Researcher: The target is a stress-response A/B barrel domain-containing protein from Hyphomicrobiales, possibly just one domain of it: MQHMAVFNLRYAPESSEEASFIKTIEYLGTLQGVKNYKVWRQTGAQADFAFAISMEFETVADFRSYMLNEDHLNFAYDKWYPHIRNSMDINLEEMTDKEVGRP

The starting binder is this nanobody, numbered sequentially along its chain: QVQLQESGGGLVQAGGSLRLSCAASGNTFNIVASGWYRQAPGKERELVAGIFRGGITIYADSVKGRFTISRDNAKNTVYLQMNSLKPEDTAVYYCAVVREDAVIPGLYYFYWGQGTQVTVSS

Structure prediction before any mutation:
């Protein structure tokens, strides 16, 4: 399954605080069960969120373990929460060939 | 919009106690997390304690056993009971809340109070 968070920071675009935060969140890619971790910049005009992170988990159980992991919770409160203006969690599973009409 | 008002700060001797309050007003339905942070001069703002909807709590190691976070949902108020205060607890204490959007699941808004000063004399 795919987990994404799209977010806006409390800092001006291209500020040193923005760059520091983007570097800090690389930590999330090192947590247990996280695969294919990426940090994204929004390039669309009139988009509601400037940045995203994405990660993958083999199973829903692995994702639940990540969400409840002490290291994740501590990071979320200590390093994420203070810097975020707003965010949206997006949790996805790939649709099957049958569901999308592929033979 | 959510407005947060902290109260209960002040000057206290080492070993003393204080109770901080954070009253939320405005669009306060669907608050999913609340917390207390502190910032001493020349230092970064740091987590003190958090409380999730459902009652799960988290504490910084430096305050475990001395501080207790609690919530009164009827009053939209979060408390921080601070016991056995030390001079290193001196800081401005900030309340923070996370509100989930009423319509769009997973969309979160983050709000901060203006802060209340706590000064612990030796």
């Amino acid at each position: 399954m795919q987990h994404m968070a799209v977010f806006n920071l409390r800092y001006a675009p291209e500020s040193s605080e923005e760059a520091s935060f983007i570097k800090t969140i690389e930590y999330l890619g090192t947590l247990q069960g996280v695969k294919n971790y990426k940090v994204w910049r929004q390039t669309g005009a009139q988009a509601d969120f400037a940045f995203a992170i994405s990660m993958e988990f083999e199973t829903v159980a692995d994702f639940r373990s990540y969400m409840l992991n002490e290291d994740h919770l501590n990071f979320a409160y200590d390093k994420w929460y203070p810097h975020i203006r707003n965010s949206m969690d997006i949790n996805l599973e790939e649709m099957t060939d049958k569901e999308v009409g592929r033979p | 919009q959510v407005q947060l008002q902290e109260s209960g700060g002040g000057l206290v001797q080492a070993g003393g106690s204080l109770r901080l309050s954070c009253a939320a007003s405005g669009n306060t339905f669907n608050i999913v997390a609340s917390g207390w942070y502190r910032q001493a001069p020349g230092k970064e703002r740091e987590l003190v304690a958090g409380i999730f909807r459902g009652g799960i709590t988290i504490y910084a190691d430096s305050v475990k056993g001395r501080f207790t976070i609690s919530r009164d949902n009827a009053k939209n108020t979060v408390y921080l009971q601070m016991n056995s205060l030390k001079p290193e607890d001196t800081a401005v204490y900030y309340c923070a809340v996370v509100r989930e959007d009423a319509v769009i699941p997973g969309l979160y808004y983050f709000y901060w109070g203006q802060g209340t000063q706590v000064t612990v004399s030796s």

Modeller: Every structure and every shift in binding here is predicted, not measured.

Researcher: Could p.Ile51Val give the binder a tighter predicted hold on the target?

Modeller: No, the predicted hold stays similar. In CDR2, Ile51 only grazes the target's Tyr77. The smaller valine hydrogen-bonds to it through the backbone, to no evident benefit, so Ile51 stays.

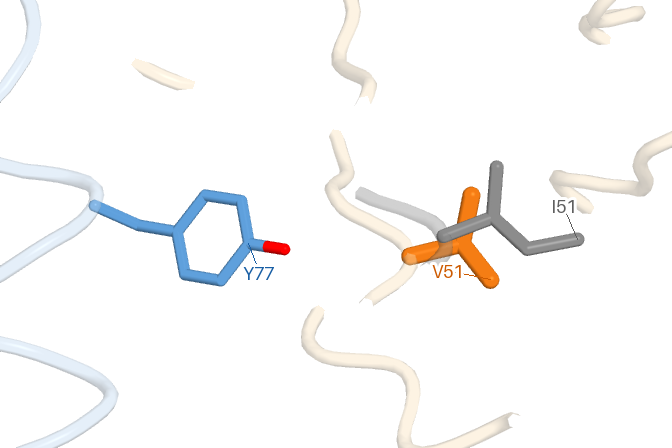
The p.Ile51Val change beside target Tyr77, with the old side chain gray, the new one orange and target residues blue. Throughout, dashed lines are the polar contacts of just the one model drawn; a bond that most other predictions lack is treated as absent in the text.

Researcher: If we introduced p.Ile58Leu, should we expect the binder to improve?

Modeller: No, expect no meaningful change. Both isomers pack from CDR2 against the target's helical Leu73, Asn74 and Tyr77. The binder's Leu47 gains a backbone hydrogen bond to target Asp78, but the reference stands.

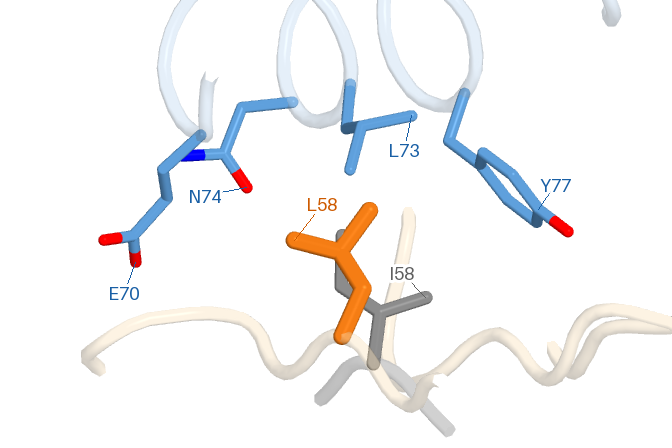
The p.Ile58Leu change with target Glu70, Leu73, Asn74 and Tyr77.

Researcher: Could p.Tyr111Ser cost the binder some of its modelled grip?

Modeller: No, the modelled grip stays as before. Tyr111 in CDR3 only brushes the target's Arg10, so its ring probably contributes little. Serine makes no lasting contact, while binder Ala33 picks up target Tyr77. The change is not kept.

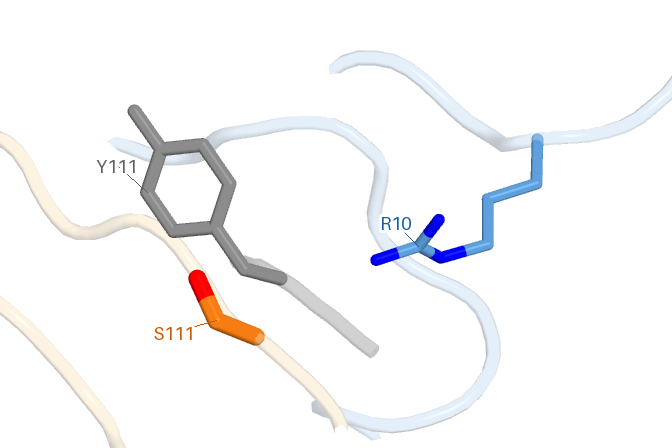
The p.Tyr111Ser change near target Arg10.

Researcher: Relative to the reference, is p.Gly106Val predicted to bind more tightly or more loosely?

Modeller: More loosely, by prediction. Gly106 in CDR3 forms a backbone-to-backbone hydrogen bond with Asp89 on a target strand. The valine variant has no reliable pose, perhaps because branching so close to the backbone disturbs that pairing. Glycine stays.

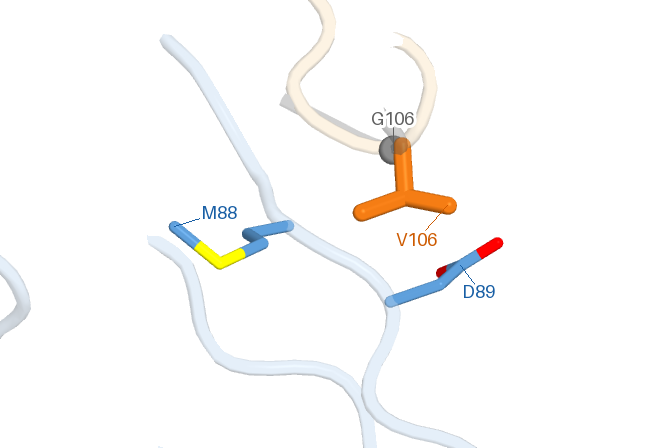
The p.Gly106Val change with target Met88 and Asp89.

Researcher: Could p.Phe110Trp tighten the predicted hold?

Modeller: No, a looser hold is predicted. Phe110 in CDR3 nestles against the target's Tyr81, Ile84, Arg85 and Asn86, and its backbone hydrogen-bonds to Arg10 and Arg85. With tryptophan the binder cannot be placed confidently. The double ring may be too bulky here, and it is dropped.

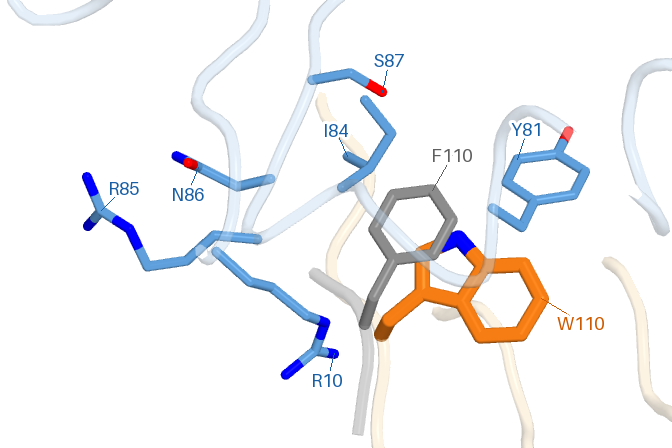
The p.Phe110Trp change among target Arg10, Tyr81 and Ile84 through Ser87.

Researcher: With p.Ile58Met, should we expect an improvement?

Modeller: No, expect much the same binding. Methionine covers the target's Leu73, Asn74 and Tyr77 as isoleucine does, which suggests this patch accepts nonpolar side chains of several shapes. The reference is unchanged.

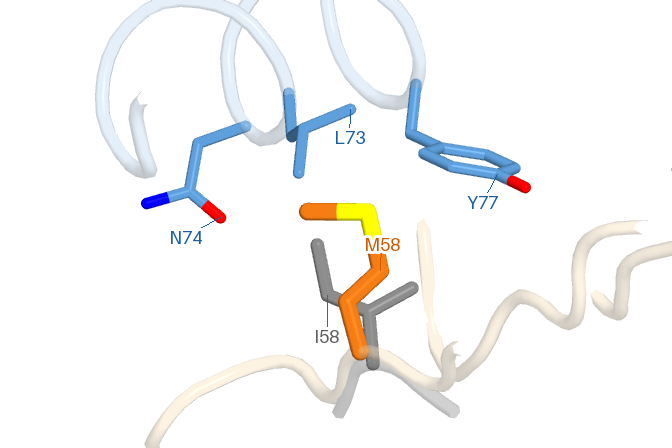
The p.Ile58Met change with target Leu73, Asn74 and Tyr77.

Researcher: Could p.Gly106Ile weaken the modelled grip?

Modeller: Yes, the modelled grip loosens greatly. Glycine's backbone pairing with target Asp89 gives way to an uncertain pose. Isoleucine branches at its first side-chain carbon, like valine, and is larger, which may explain the steeper decline. It is discarded.

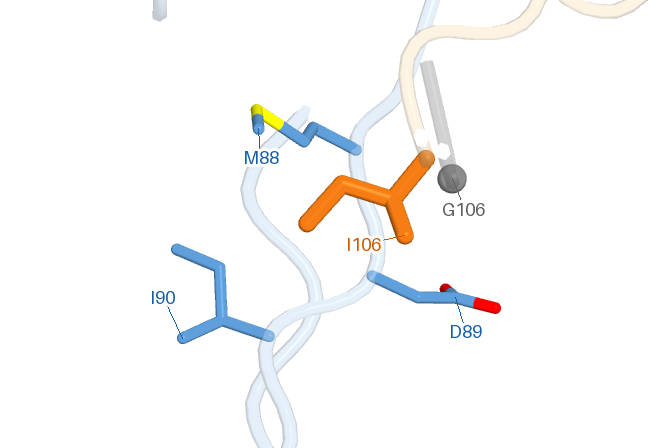
The p.Gly106Ile variant laid onto the reference pose, with target Met88, Asp89 and Ile90.

Researcher: Is p.Phe110Tyr predicted to be a tighter or a looser binder than the reference?

Modeller: Tighter, in the prediction. The ring still packs against the target's Tyr81, Ile84, Arg85 and Asn86, and the backbone bond to Arg10 remains, though the one to Arg85 is not seen. Tyrosine adds hydrogen bonds to target Trp80 and Ser87, so its hydroxyl probably finds polar partners without spoiling the ring's fit. This variant becomes the reference.

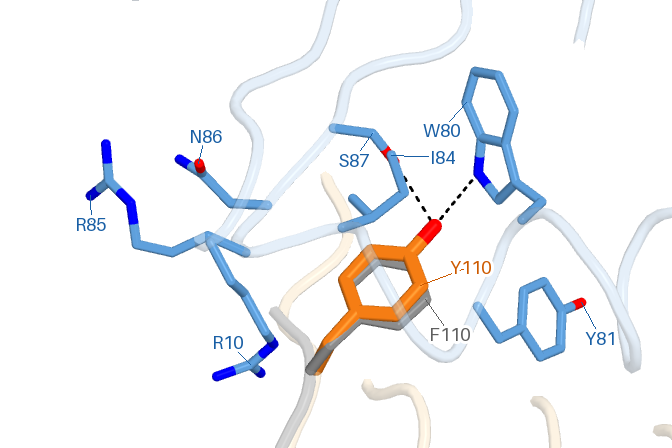
The p.Phe110Tyr change among target Arg10, Trp80, Tyr81 and Ile84 through Ser87.

Researcher: Could p.Ile58Gln give a tighter predicted hold?

Modeller: No, the predicted hold is far looser. In this reference, Ile58 rests on the target's Leu73 and Tyr77, whereas the glutamine variant yields no dependable pose. A polar amide is probably a poor match for that largely nonpolar surface. Isoleucine stays.

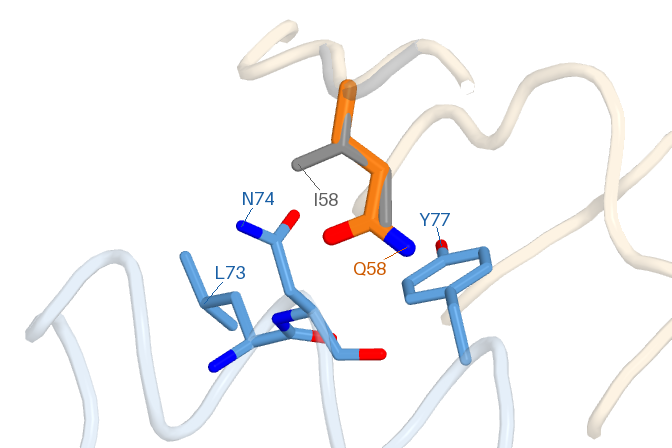
The p.Ile58Gln variant laid onto the reference pose, with target Leu73, Asn74 and Tyr77.

Researcher: If we introduced p.Tyr109Arg, should we expect the binder to improve?

Modeller: No, expect a large decline. Tyr109 in CDR3 only skims the target's Arg85 and Asn86, yet arginine leaves the pose unresolved. Such light contact doesn't explain the loss, though a positive charge near target Arg85 could be unfavorable. Tyrosine is retained.

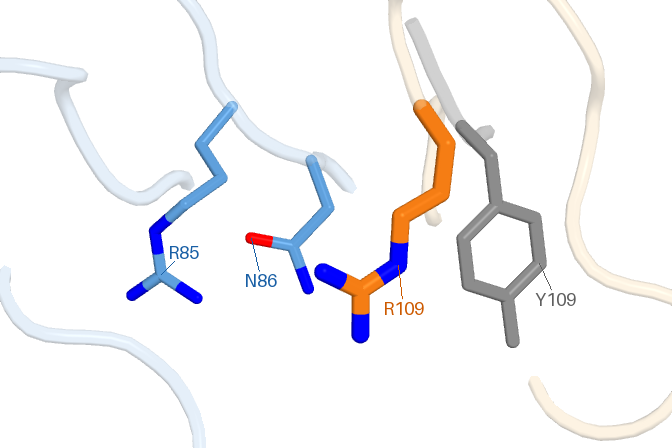
The p.Tyr109Arg variant laid onto the reference pose, with target Arg85 and Asn86.

Researcher: Could p.Tyr110Asp cost some of the modelled grip?

Modeller: Yes, the modelled grip loosens sharply. Tyr110 supplies broad packing, including against target Tyr81 and Ile84, and hydrogen bonds to Trp80 and Ser87. No convincing pose emerges with aspartate, which is probably too short and too charged to replace the ring. Tyr110 stays.

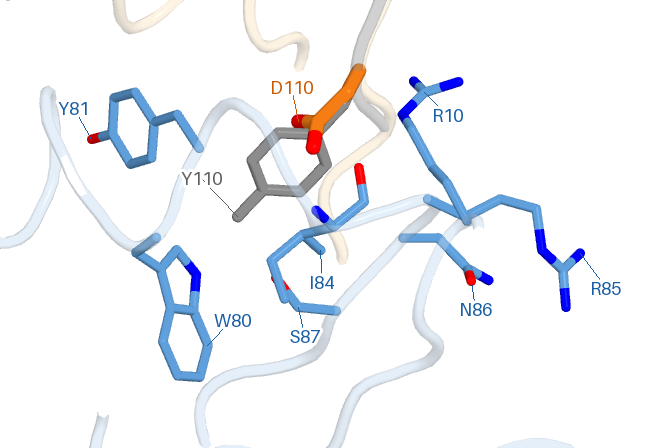
The p.Tyr110Asp variant laid onto the reference pose, with target Arg10, Trp80, Tyr81 and Ile84 through Ser87.

Researcher: Relative to the reference carrying Tyr110, is p.Ile58Leu predicted to be tighter or looser?

Modeller: Neither; predicted affinity is about the same. Isoleucine meets the target's Leu73 and Tyr77, and leucine only Tyr77. Nonpolar contact with that ring seems sufficient, but the change offers no gain and is left out.

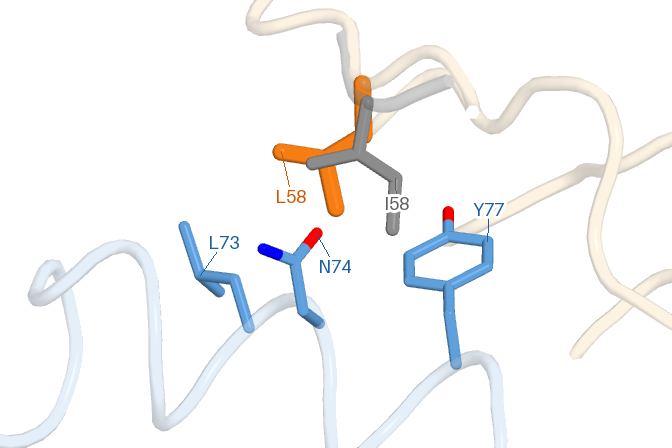
The p.Ile58Leu change with target Leu73, Asn74 and Tyr77.

Researcher: Could p.Pro105Ser tighten the predicted hold?

Modeller: No, the predicted hold is much looser. Pro105 in CDR3 has only glancing contact with target Met88, yet the serine variant has no trustworthy pose. Proline restricts the backbone, so it may preshape the loop for pairing with the target's strand. It is kept.

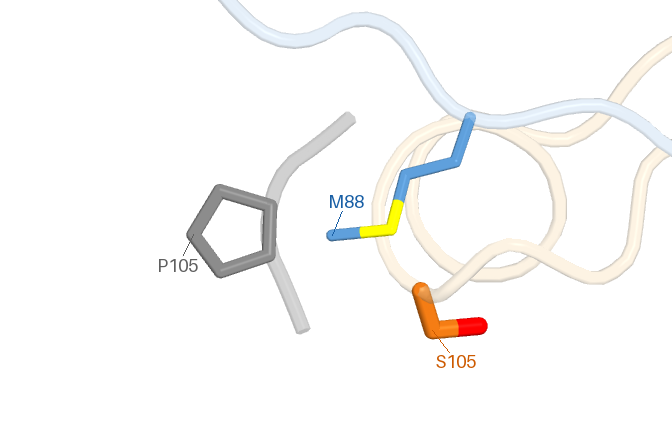
The p.Pro105Ser variant laid onto the reference pose, with target Met88.

Researcher: With p.Leu107Met, should we expect an improvement?

Modeller: No, expect no real difference. Leu107 in CDR3 lies against the target's Met88, and the longer methionine also reaches Phe49. Either seems to suit this hydrophobic patch, so the reference keeps leucine.

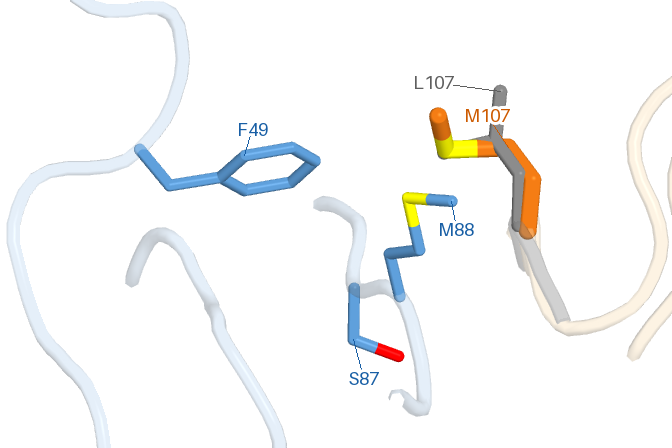
The p.Leu107Met change with target Phe49, Ser87 and Met88.

Researcher: Could p.Gly55Val cost the binder some of its modelled grip?

Modeller: No, the modelled grip tightens. Neither glycine nor valine at this CDR2 position makes lasting contact with the target, but the neighboring Ile56 now packs against target Leu73. Valine may work indirectly, by shifting or stiffening the loop. This is the new reference.

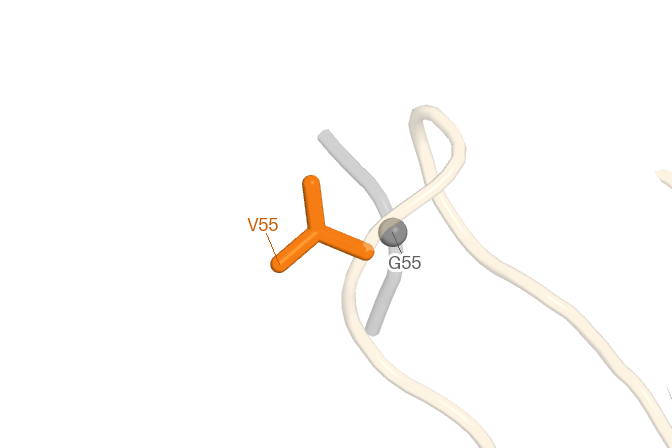
The p.Gly55Val change, with no target residue close enough to be drawn.

Researcher: Relative to the reference carrying Val55, is p.Ile58Gln predicted to be tighter or looser?

Modeller: Looser, by prediction. Ile58 here contacts only the target's Tyr77. Glutamine touches both Leu73 and Tyr77, but binder Tyr110 loses its hydrogen bond to target Trp80. Wider contact apparently doesn't make up for putting an amide on a nonpolar patch. The reference stands.

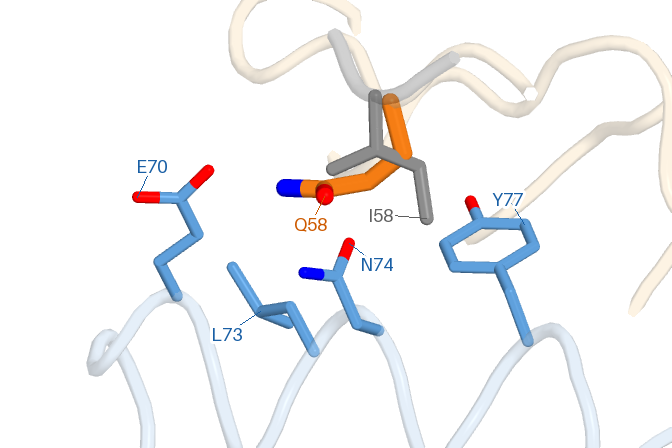
The p.Ile58Gln change with target Glu70, Leu73, Asn74 and Tyr77.

Researcher: Could p.Ile58Asn give a tighter predicted hold?

Modeller: No, a far looser hold is predicted. Asparagine trades isoleucine's packing on target Tyr77 for a hydrogen bond to Asn74, while binder Ile104 gains contact with target Met88. Neither seems to repay the lost hydrophobic cover, and Ile58 remains.

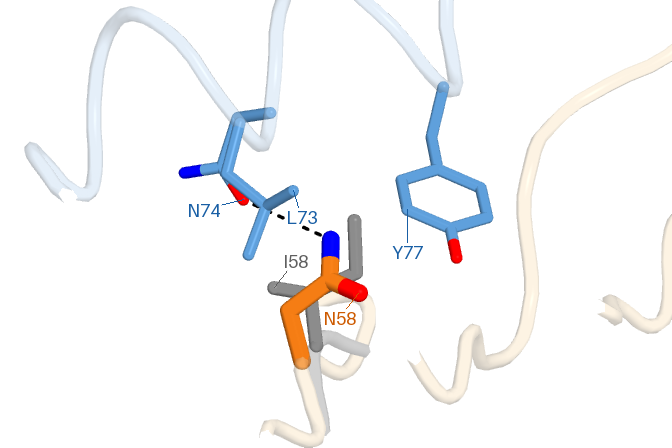
The p.Ile58Asn change with target Leu73, Asn74 and Tyr77.

Researcher: If we introduced p.Arg99Asn, should we expect the binder to improve?

Modeller: Yes, improvement is expected. Neither residue at this CDR3 position steadily touches the target. Elsewhere, binder Phe52 gains packing on target Leu68, Ile104 on Met88, and Tyr109 on Asn86. Removing a long, charged side chain may let the loops settle closer. This variant becomes the reference.

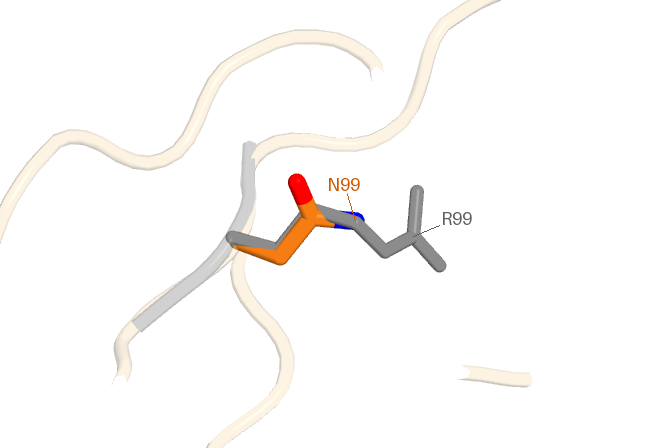
The p.Arg99Asn change, with no target residue close enough to be drawn.

Researcher: Could p.Gly106Asn weaken the modelled grip?

Modeller: No, the modelled grip stays as before. Asparagine keeps the backbone bond with target Asp89 and also packs against it, while binder Leu107 replaces Ile104 on target Met88. Unlike valine and isoleucine, asparagine is unbranched at its first side-chain carbon and readily adopts glycine-like backbone angles, which may explain the tolerance. The reference keeps glycine.

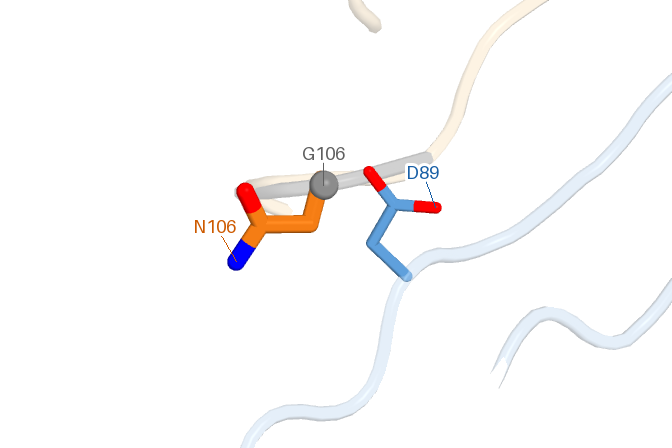
The p.Gly106Asn change with target Asp89.

Researcher: Which design is best overall?

Modeller: The one carrying p.Gly55Val + p.Arg99Asn + p.Phe110Tyr. It is predicted to bind far better than the start, with a confidently modelled interface: QVQLQESGGGLVQAGGSLRLSCAASGNTFNIVASGWYRQAPGKERELVAGIFRGVITIYADSVKGRFTISRDNAKNTVYLQMNSLKPEDTAVYYCAVVNEDAVIPGLYYYYWGQGTQVTVSS

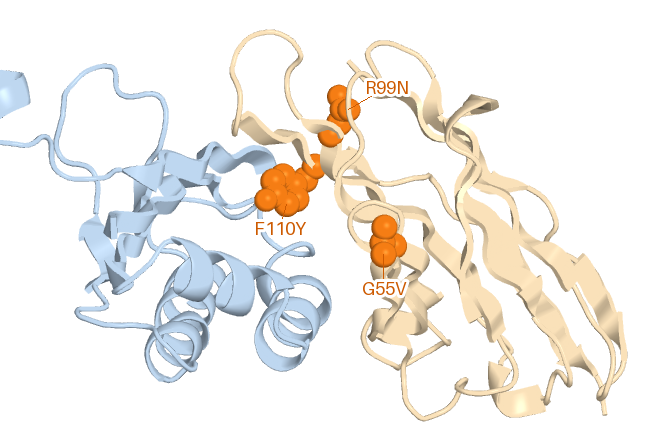
The final complex, with the target pale blue, the binder pale orange and side chains that differ from the start as orange spheres.

Researcher: What does this target want from a binder?

Modeller: The predictions favor pairing CDR3 with the target's strand, through backbone bonds from binder Gly106 to Asp89, Tyr108 to Ser87, and Tyr110 to Arg85. Position 110 does best with tyrosine, which combines ring packing with hydrogen bonds to target Trp80 and Ser87; tryptophan and aspartate fare poorly. Keep Pro105 and Tyr109, use leucine or methionine at 107, and choose glycine or asparagine at 106, avoiding valine and isoleucine.

On the target's helical side, the predictions favor nonpolar cover. Binder Phe52 and Ile56 meet Leu68 and Leu73, while Tyr37, Leu47 and Ile58 surround Tyr77. Position 58 accepts isoleucine, leucine or methionine, but suffers with glutamine or asparagine. In the adjoining target loop, Tyr81 meets binder Ala33 and Val98, and Pro82 meets Tyr37 and Trp112. Away from direct contact, the predictions favor Val55 and Asn99, probably for how they position the binder's loops.